Scientist: A phenylalanine sits in a surface loop of our target, 3-hydroxybutyryl-CoA dehydratase from Bacteroidota, with a leucine on one side and a glycine and proline on the other. A helical minibinder of 65 residues is modelled against that site.

The target is: MEFINLKTPLNTNDFEVGQKFLFGPISLSEQEIIEFAKINDPLPFHIDTNVAQKSVFKSLVASGSQLFTVFYKNQVIPIIGHTIIAGLEINNWKFLLPVFPNQPYIPSLTITYIKFNTIKKHAAVKWFYEFKSAKYELVQSLEITSLHKIS

The starting binder is: SKGDIAKQKRKLAKSYAKAIKQLLKDGLNDDAVTVTEVVIEYGLYDIVIPFLSDDERKRIEKLLQ

Structure prediction before any mutation:
């Protein structure tokens, strides 16, 4: 397993296909889940713990996008945000297992594709996101393609 | 810089220690072992240990046997 020591911040010329980065685990409190959902995704099983306990989830569950949003803001942007020109696309967002309150979820990020343009001094980079439970089971995955400036 | 890398490793280790502490507190010992094994695989264990209490460290060490 190729495992990348965190270099922070990273530069676009240092990106290589197959690089994998381990990040710190993320845990969402019940209150964080409820507040996010009230604004962004006001379904009853994300807001009302009594309704959620009677749902198929049998517990409060986070909105699908919350885990990625928290991860991207707190852990991805500080490392690579200074290189980003624009987001290009998001693909294949899979919601495989629910995200429960007060449980750690382990994020990782893999570079799966790079197209450098040395004349225009940018690169299109595809980032593969994975989130695993404490049992190390895949909970979510998605692909984001972004345009990065070269120094 | 090398100083920035060391700070980021310490922050990463502290976040994993927090996860392990919470799993132990919740009685989820198998999950705590699994997360600890991830920490060991990635070479962070020596940096994580100082963030654990003596009791927590002893519990993890016993469970890893």
């Amino acid at each position: 397993m190729e495992f990348i020591n965190l270099k922070t911040p990273l530069n676009t010329n240092d990106f290589e296909v197959g690089q994998k980065f381990l990040f710190g685990p993320i845990s969402l409190s019940e209150q964080e889940i409820i507040e996010f959902a009230k604004i962004n995704d006001p379904l009853p099983f994300h807001i009302d713990t009594n309704v959620a306990q009677k749902s198929v989830f049998k517990s409060l569950v986070a909105s699908g996008s919350q885990l990625f949003t928290v991860f991207y803001k707190n852990q991805v942007i500080p490392i690579i945000g200074h290189t980003i020109i624009a987001g290009l696309e998001i693909n294949n967002w899979k919601f495989l297992l629910p995200v429960f309150p007060n449980q750690p979820y382990i994020p990782s990020l893999t570079i799966t594709y790079i197209k450098f343009n040395t004349i225009k001094k940018h690169a299109a980079v595809k980032w593969f996101y994975e989130f695993k439970s404490a049992k190390y089971e895949l909970v979510q995955s998605l692909e984001i393609t972004s345009l990065h400036k070269i120094s | 810089s090398k100083g920035d890398i060391a700070k980021q490793k310490r922050k990463l280790a502290k976040s994993y220690a927090k996860a392990i502490k919470q799993l132990l507190k919740d009685g989820l010992n198998d999950d705590a072992v699994t997360v600890t094994e991830v920490v060991i695989e990635y070479g962070l264990y020596d940096i994580v240990i100082p963030f654990l209490s003596d009791d927590e460290r002893k519990r993890i060490e016993k469970l890893l046997q």

Colleague: Every structure and binding outcome here is a computed prediction, not a measurement. At the start, the binder's first helix lies along target F23, P25 and P104, and its second meets target A134, K135 and Y136 and reaches the target's N-terminus. Each round makes a change to the parent sequence, the best design so far.

Scientist: Tell me whether A19->S leaves binding better or worse than the parent sequence.

Colleague: Worse, by prediction. A19, in the binder's first helix, rests against target P25 and P104. With serine, the binder can't be placed reliably. A hydroxyl probably fits poorly between proline rings, where it would shed water with little in return.

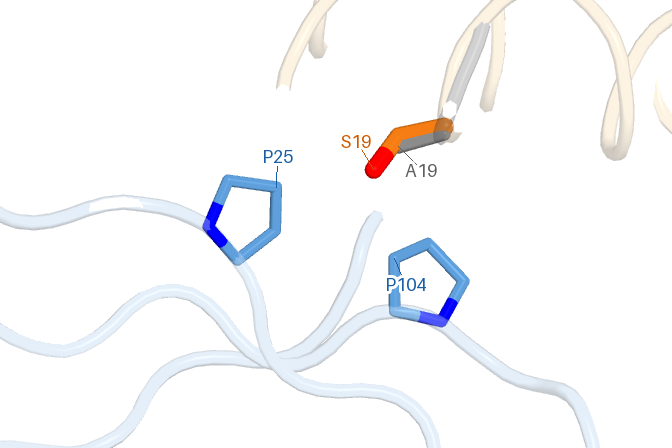
A19->S is laid onto the parent's pose beside target P25 and P104, with the old side chain gray, the new one orange and target residues blue. Throughout, dashed lines are the polar contacts of just the one model drawn; the text counts only contacts that most of the models share.

Scientist: Does E37->R strengthen the binder's hold?

Colleague: Yes, predicted binding strengthens, and R37 joins the parent sequence. This reverses a charge on the second helix, but neither side chain keeps a contact with the target, so the contacts don't explain the gain.

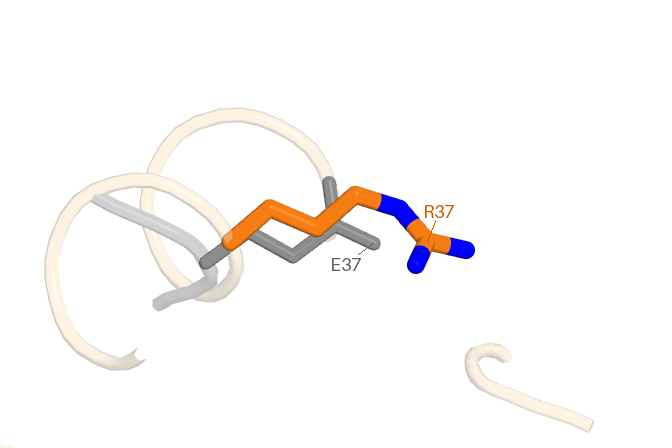
E37->R is shown with no target residue near enough to draw.

Scientist: What happens to binding if we go with K11->R?

Colleague: It's predicted to be roughly unchanged, so K11 stays. The lysine, on the first helix, leans on target L6. Arginine instead sits near the positive charge of target K7, while binder Q8 gains a hydrogen bond to K7's backbone. The repulsion and the new bond may offset each other.

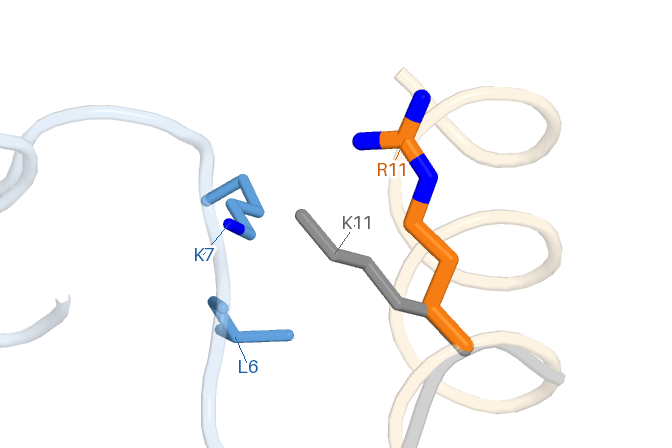
K11->R is shown with target L6 and K7.

Scientist: Rank Q8->S against the parent sequence: which binds more strongly?

Colleague: Neither; their predictions look equivalent, and Q8 is kept. This first-helix glutamine lies against target N5 and L6, whereas the shorter serine only grazes target T8. The glutamine's packing apparently adds little.

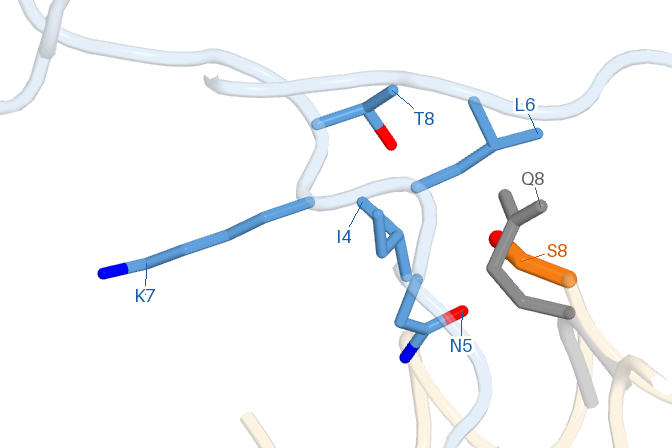
Q8->S is shown with target I4 through T8.

Scientist: Is binding lost with K11->Y?

Colleague: Yes, predicted binding declines. The lysine's contact with target L6 disappears, and tyrosine finds no lasting partner. Arginine gives up that packing too, so the difference may be that tyrosine also removes the positive charge or brings no compensating bond.

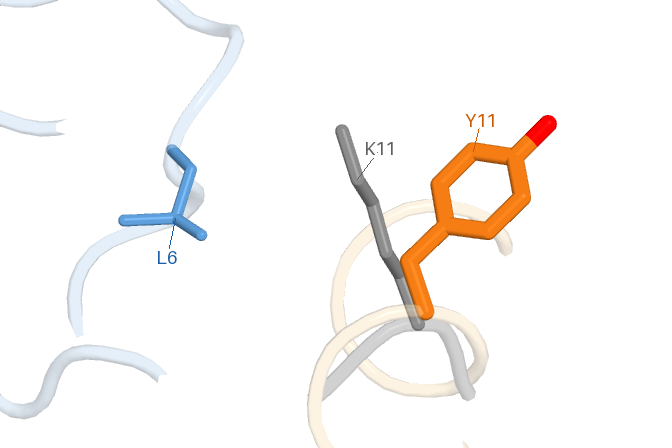
K11->Y is shown with target L6.

Scientist: Is the binder better or worse off with L23->F?

Colleague: Far worse, in the prediction. Binder L23, late in the first helix, fits against target P104 and A134. With phenylalanine there is no dependable model of the complex. Both side chains are hydrophobic, so I suspect the larger, rigid ring doesn't fit.

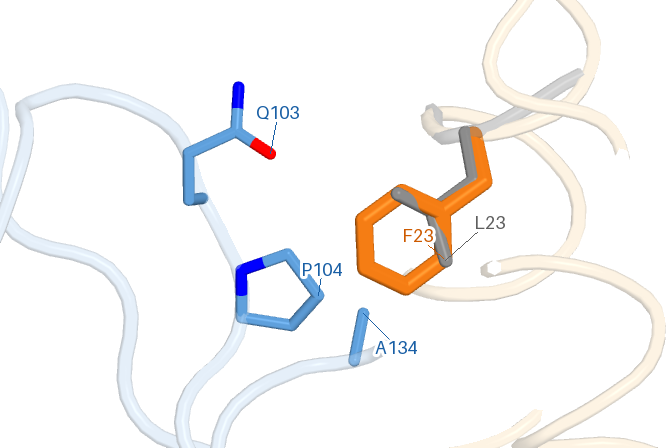
L23->F is laid onto the parent's pose beside target Q103, P104 and A134.

Scientist: Does S15->D tighten the hold on the target?

Colleague: No, computed binding stays about where it was, and S15 remains. This first-helix serine just brushes target G24 and P25. Aspartate settles against P25, and binder Y16 picks up G24, but placing a charge by a nonpolar ring may cancel any benefit.

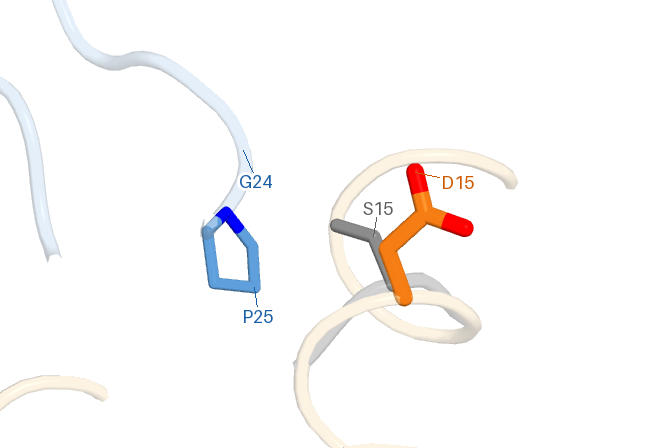
S15->D is shown with target G24 and P25.

Scientist: What does Y16->V do to binding?

Colleague: It's predicted to get much weaker. From the first helix, Y16 hydrogen-bonds to the backbone of target F23 and presses on target P25 and I106. The valine variant has no convincing placement. Valine lacks both the ring's reach and the hydroxyl, so it probably can't span this patch.

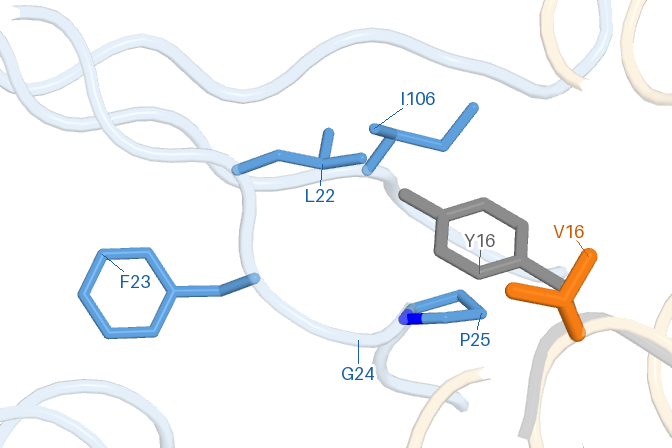
Y16->V is laid onto the parent's pose beside target L22 through P25 and I106.

Scientist: Which binds more strongly, K62->R or the parent sequence?

Colleague: They look equivalent as modelled, so K62 stays. The position is on the fourth helix, where neither residue steadily engages the target, and the charge is the same.

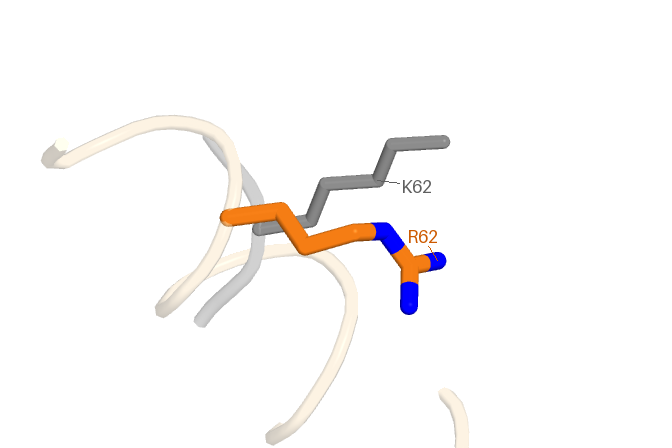
K62->R is shown with no target residue within drawing range.

Scientist: Do we lose binding with D31->S?

Colleague: No, the prediction is a gain, and S31 is carried forward with R37. On the second helix, D31 touches target A134 and forms a salt bridge with target K135. Serine keeps only the A134 contact. Elsewhere, binder I5, S15 and Y16 gain packing against target L6, P25 and G24, respectively. An exposed salt bridge is often worth little, and a smaller residue may let the whole binder seat better.

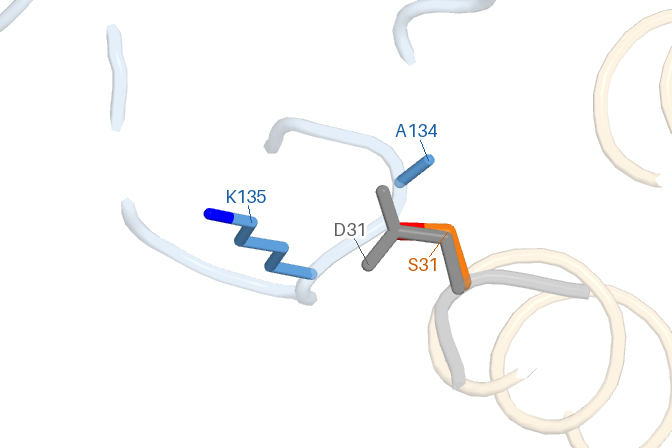
D31->S is shown with target A134 and K135.

Scientist: Tell me whether Y42->F binds better or worse.

Colleague: Far worse, as computed. Y42, on the second helix, lies against target F3 and L22, and phenylalanine keeps both and adds target M1. Meanwhile binder I5 loses target L6, binder L12 loses target L22, and binder Y16 trades target G24 for L22 and I106. The hydroxyl seems to matter, perhaps for how the binder sits. It bonds to target Y136 in the starting design, but that bond isn't seen in this parent, so the cause is uncertain.

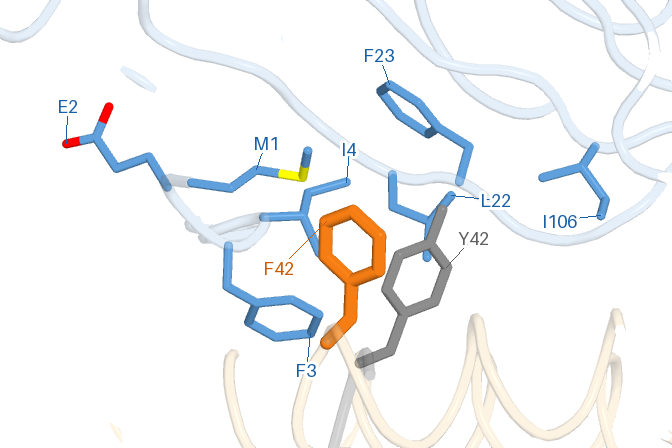
Y42->F is shown with target residues including M1, F3, L22 and I106.

Scientist: Does L12->W strengthen binding?

Colleague: No, it's expected to stay about level, so the change isn't kept. L12, on the first helix, meets target L22 and F23. Tryptophan reaches target L6, F23, G24, Q75 and I79, with a hydrogen bond to Q75. The binder also shifts: its I5 gains target T8, its Y16 gains target L22 and I106, and its V38 loses I106. Making room for the ring may cost what the wider contact earns.

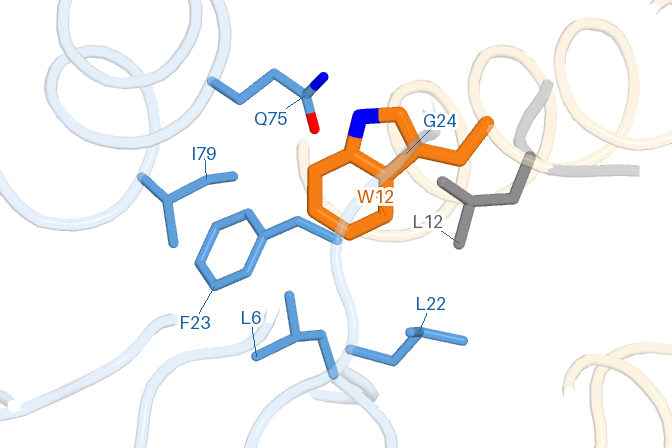
L12->W is shown with target L6, L22, F23, G24, Q75 and I79.

Scientist: What happens if we go with V38->T?

Colleague: Predicted binding gets weaker. V38, on the second helix, nestles against target I106 and Y136, which threonine hardly reaches. The two side chains are similar in shape, so replacing a methyl with a hydroxyl probably spoils a hydrophobic contact.

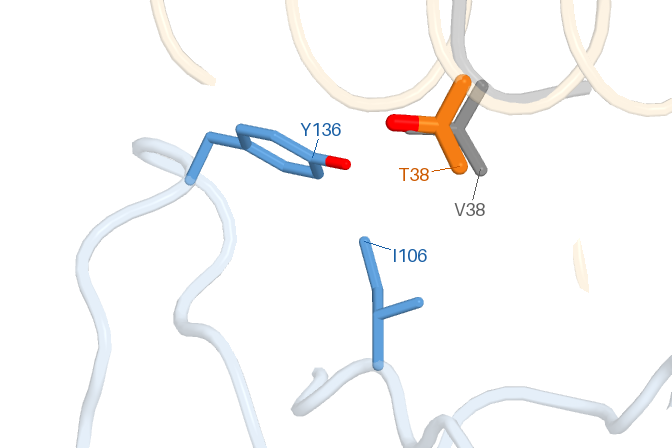
V38->T is shown with target I106 and Y136.

Scientist: Rank L23->F against the parent sequence, now that it carries S31.

Colleague: The parent is predicted to bind far more strongly. Again the variant can't be positioned with confidence, while leucine sits against target P104 and A134. Having S31 apparently makes the ring no easier to accommodate.

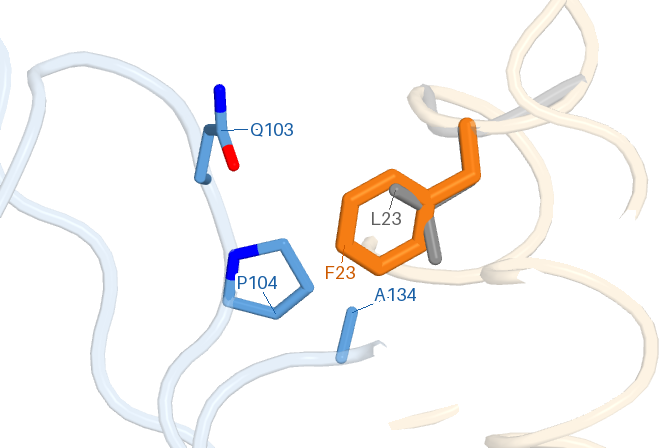
L23->F is laid onto this parent's pose beside target Q103, P104 and A134.

Scientist: Is binding lost with L12->D?

Colleague: Yes, modelled binding declines. Aspartate gives up leucine's contacts with target L22 and F23 and touches G24 instead. Binder K9 loses target L6 and binder V38 loses target I106, although binder I5 gains target K7 and binder Y16 gains I106. A carboxylate is probably a poor partner for the greasy L22 and F23.

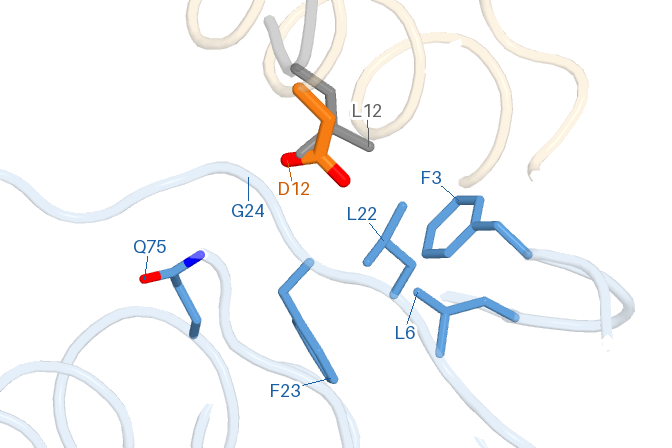
L12->D is shown with target residues including L22, F23 and G24.

Scientist: Does S31->H leave binding better or worse?

Colleague: Far worse, by prediction. Histidine keeps serine's contact with target A134 and adds target K135, so the contacts alone don't explain it. Since serine fares better than both aspartate and histidine, small size may be what counts.

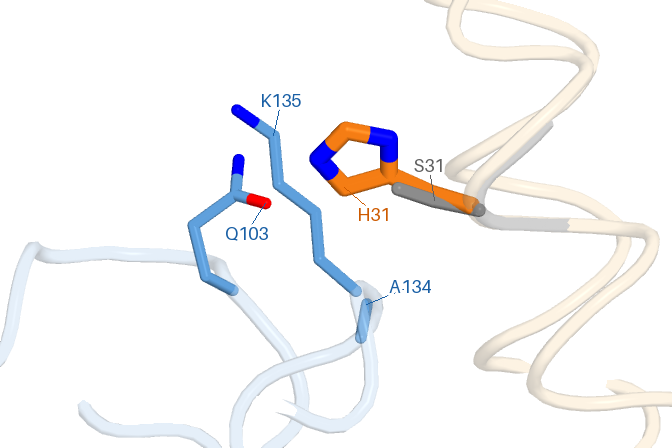
S31->H is shown with target Q103, A134 and K135.

Scientist: Does L12->I strengthen the hold?

Colleague: Yes, the predicted gain is large, and I12 enters the parent sequence. Isoleucine keeps leucine's contacts with target L22 and F23 and adds G24, although binder Y16 loses its hydrogen bond to the F23 backbone. Branching closer to the main chain may match this loop better, without tryptophan's bulk or aspartate's charge.

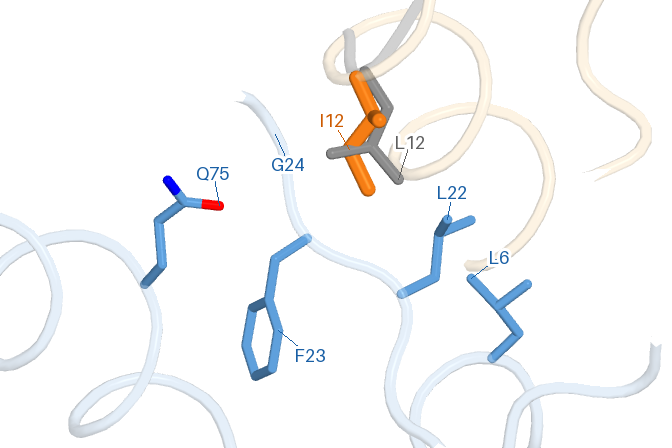
L12->I is shown with target L6, L22, F23, G24 and Q75.

Scientist: Which design is best overall?

Colleague: The one carrying L12->I/D31->S/E37->R, which has a confidently modelled interface and is predicted to bind far better than the start.

Its sequence is: SKGDIAKQKRKIAKSYAKAIKQLLKDGLNDSAVTVTRVVIEYGLYDIVIPFLSDDERKRIEKLLQ

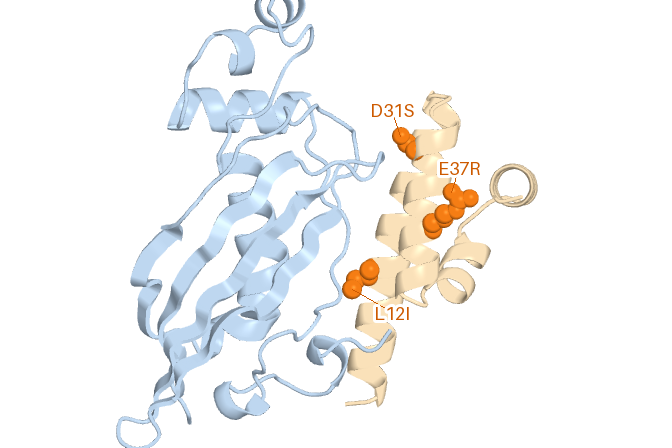
The final complex is shown with the target pale blue, the binder pale orange and the side chains that differ from the start as orange spheres.

Scientist: So what does this target want from a binder?

Colleague: The predictions favor a closely fitted, mostly nonpolar face. On the first helix, that means isoleucine at 12 against target L22, F23 and G24, tyrosine at 16 over G24 and P25, a small alanine at 19 against P104, and leucine at 23 against P104 and A134. On the second, they favor a small serine at 31 beside target A134, valine at 38 against I106 and Y136, and tyrosine at 42, hydroxyl included, against M1, F3 and L22. Arginine is preferred to glutamate at 37 for reasons that remain unclear.

Binder positions 8, 15 and 62 tolerate the changes tried, and 11 accepts arginine but not tyrosine. The predictions argue against polar replacements at 12, 19 and 38, rings at 23 and 31, and a short side chain at 16. Here they appear to reward fit more than extra contacts, hydrogen bonds or salt bridges for their own sake.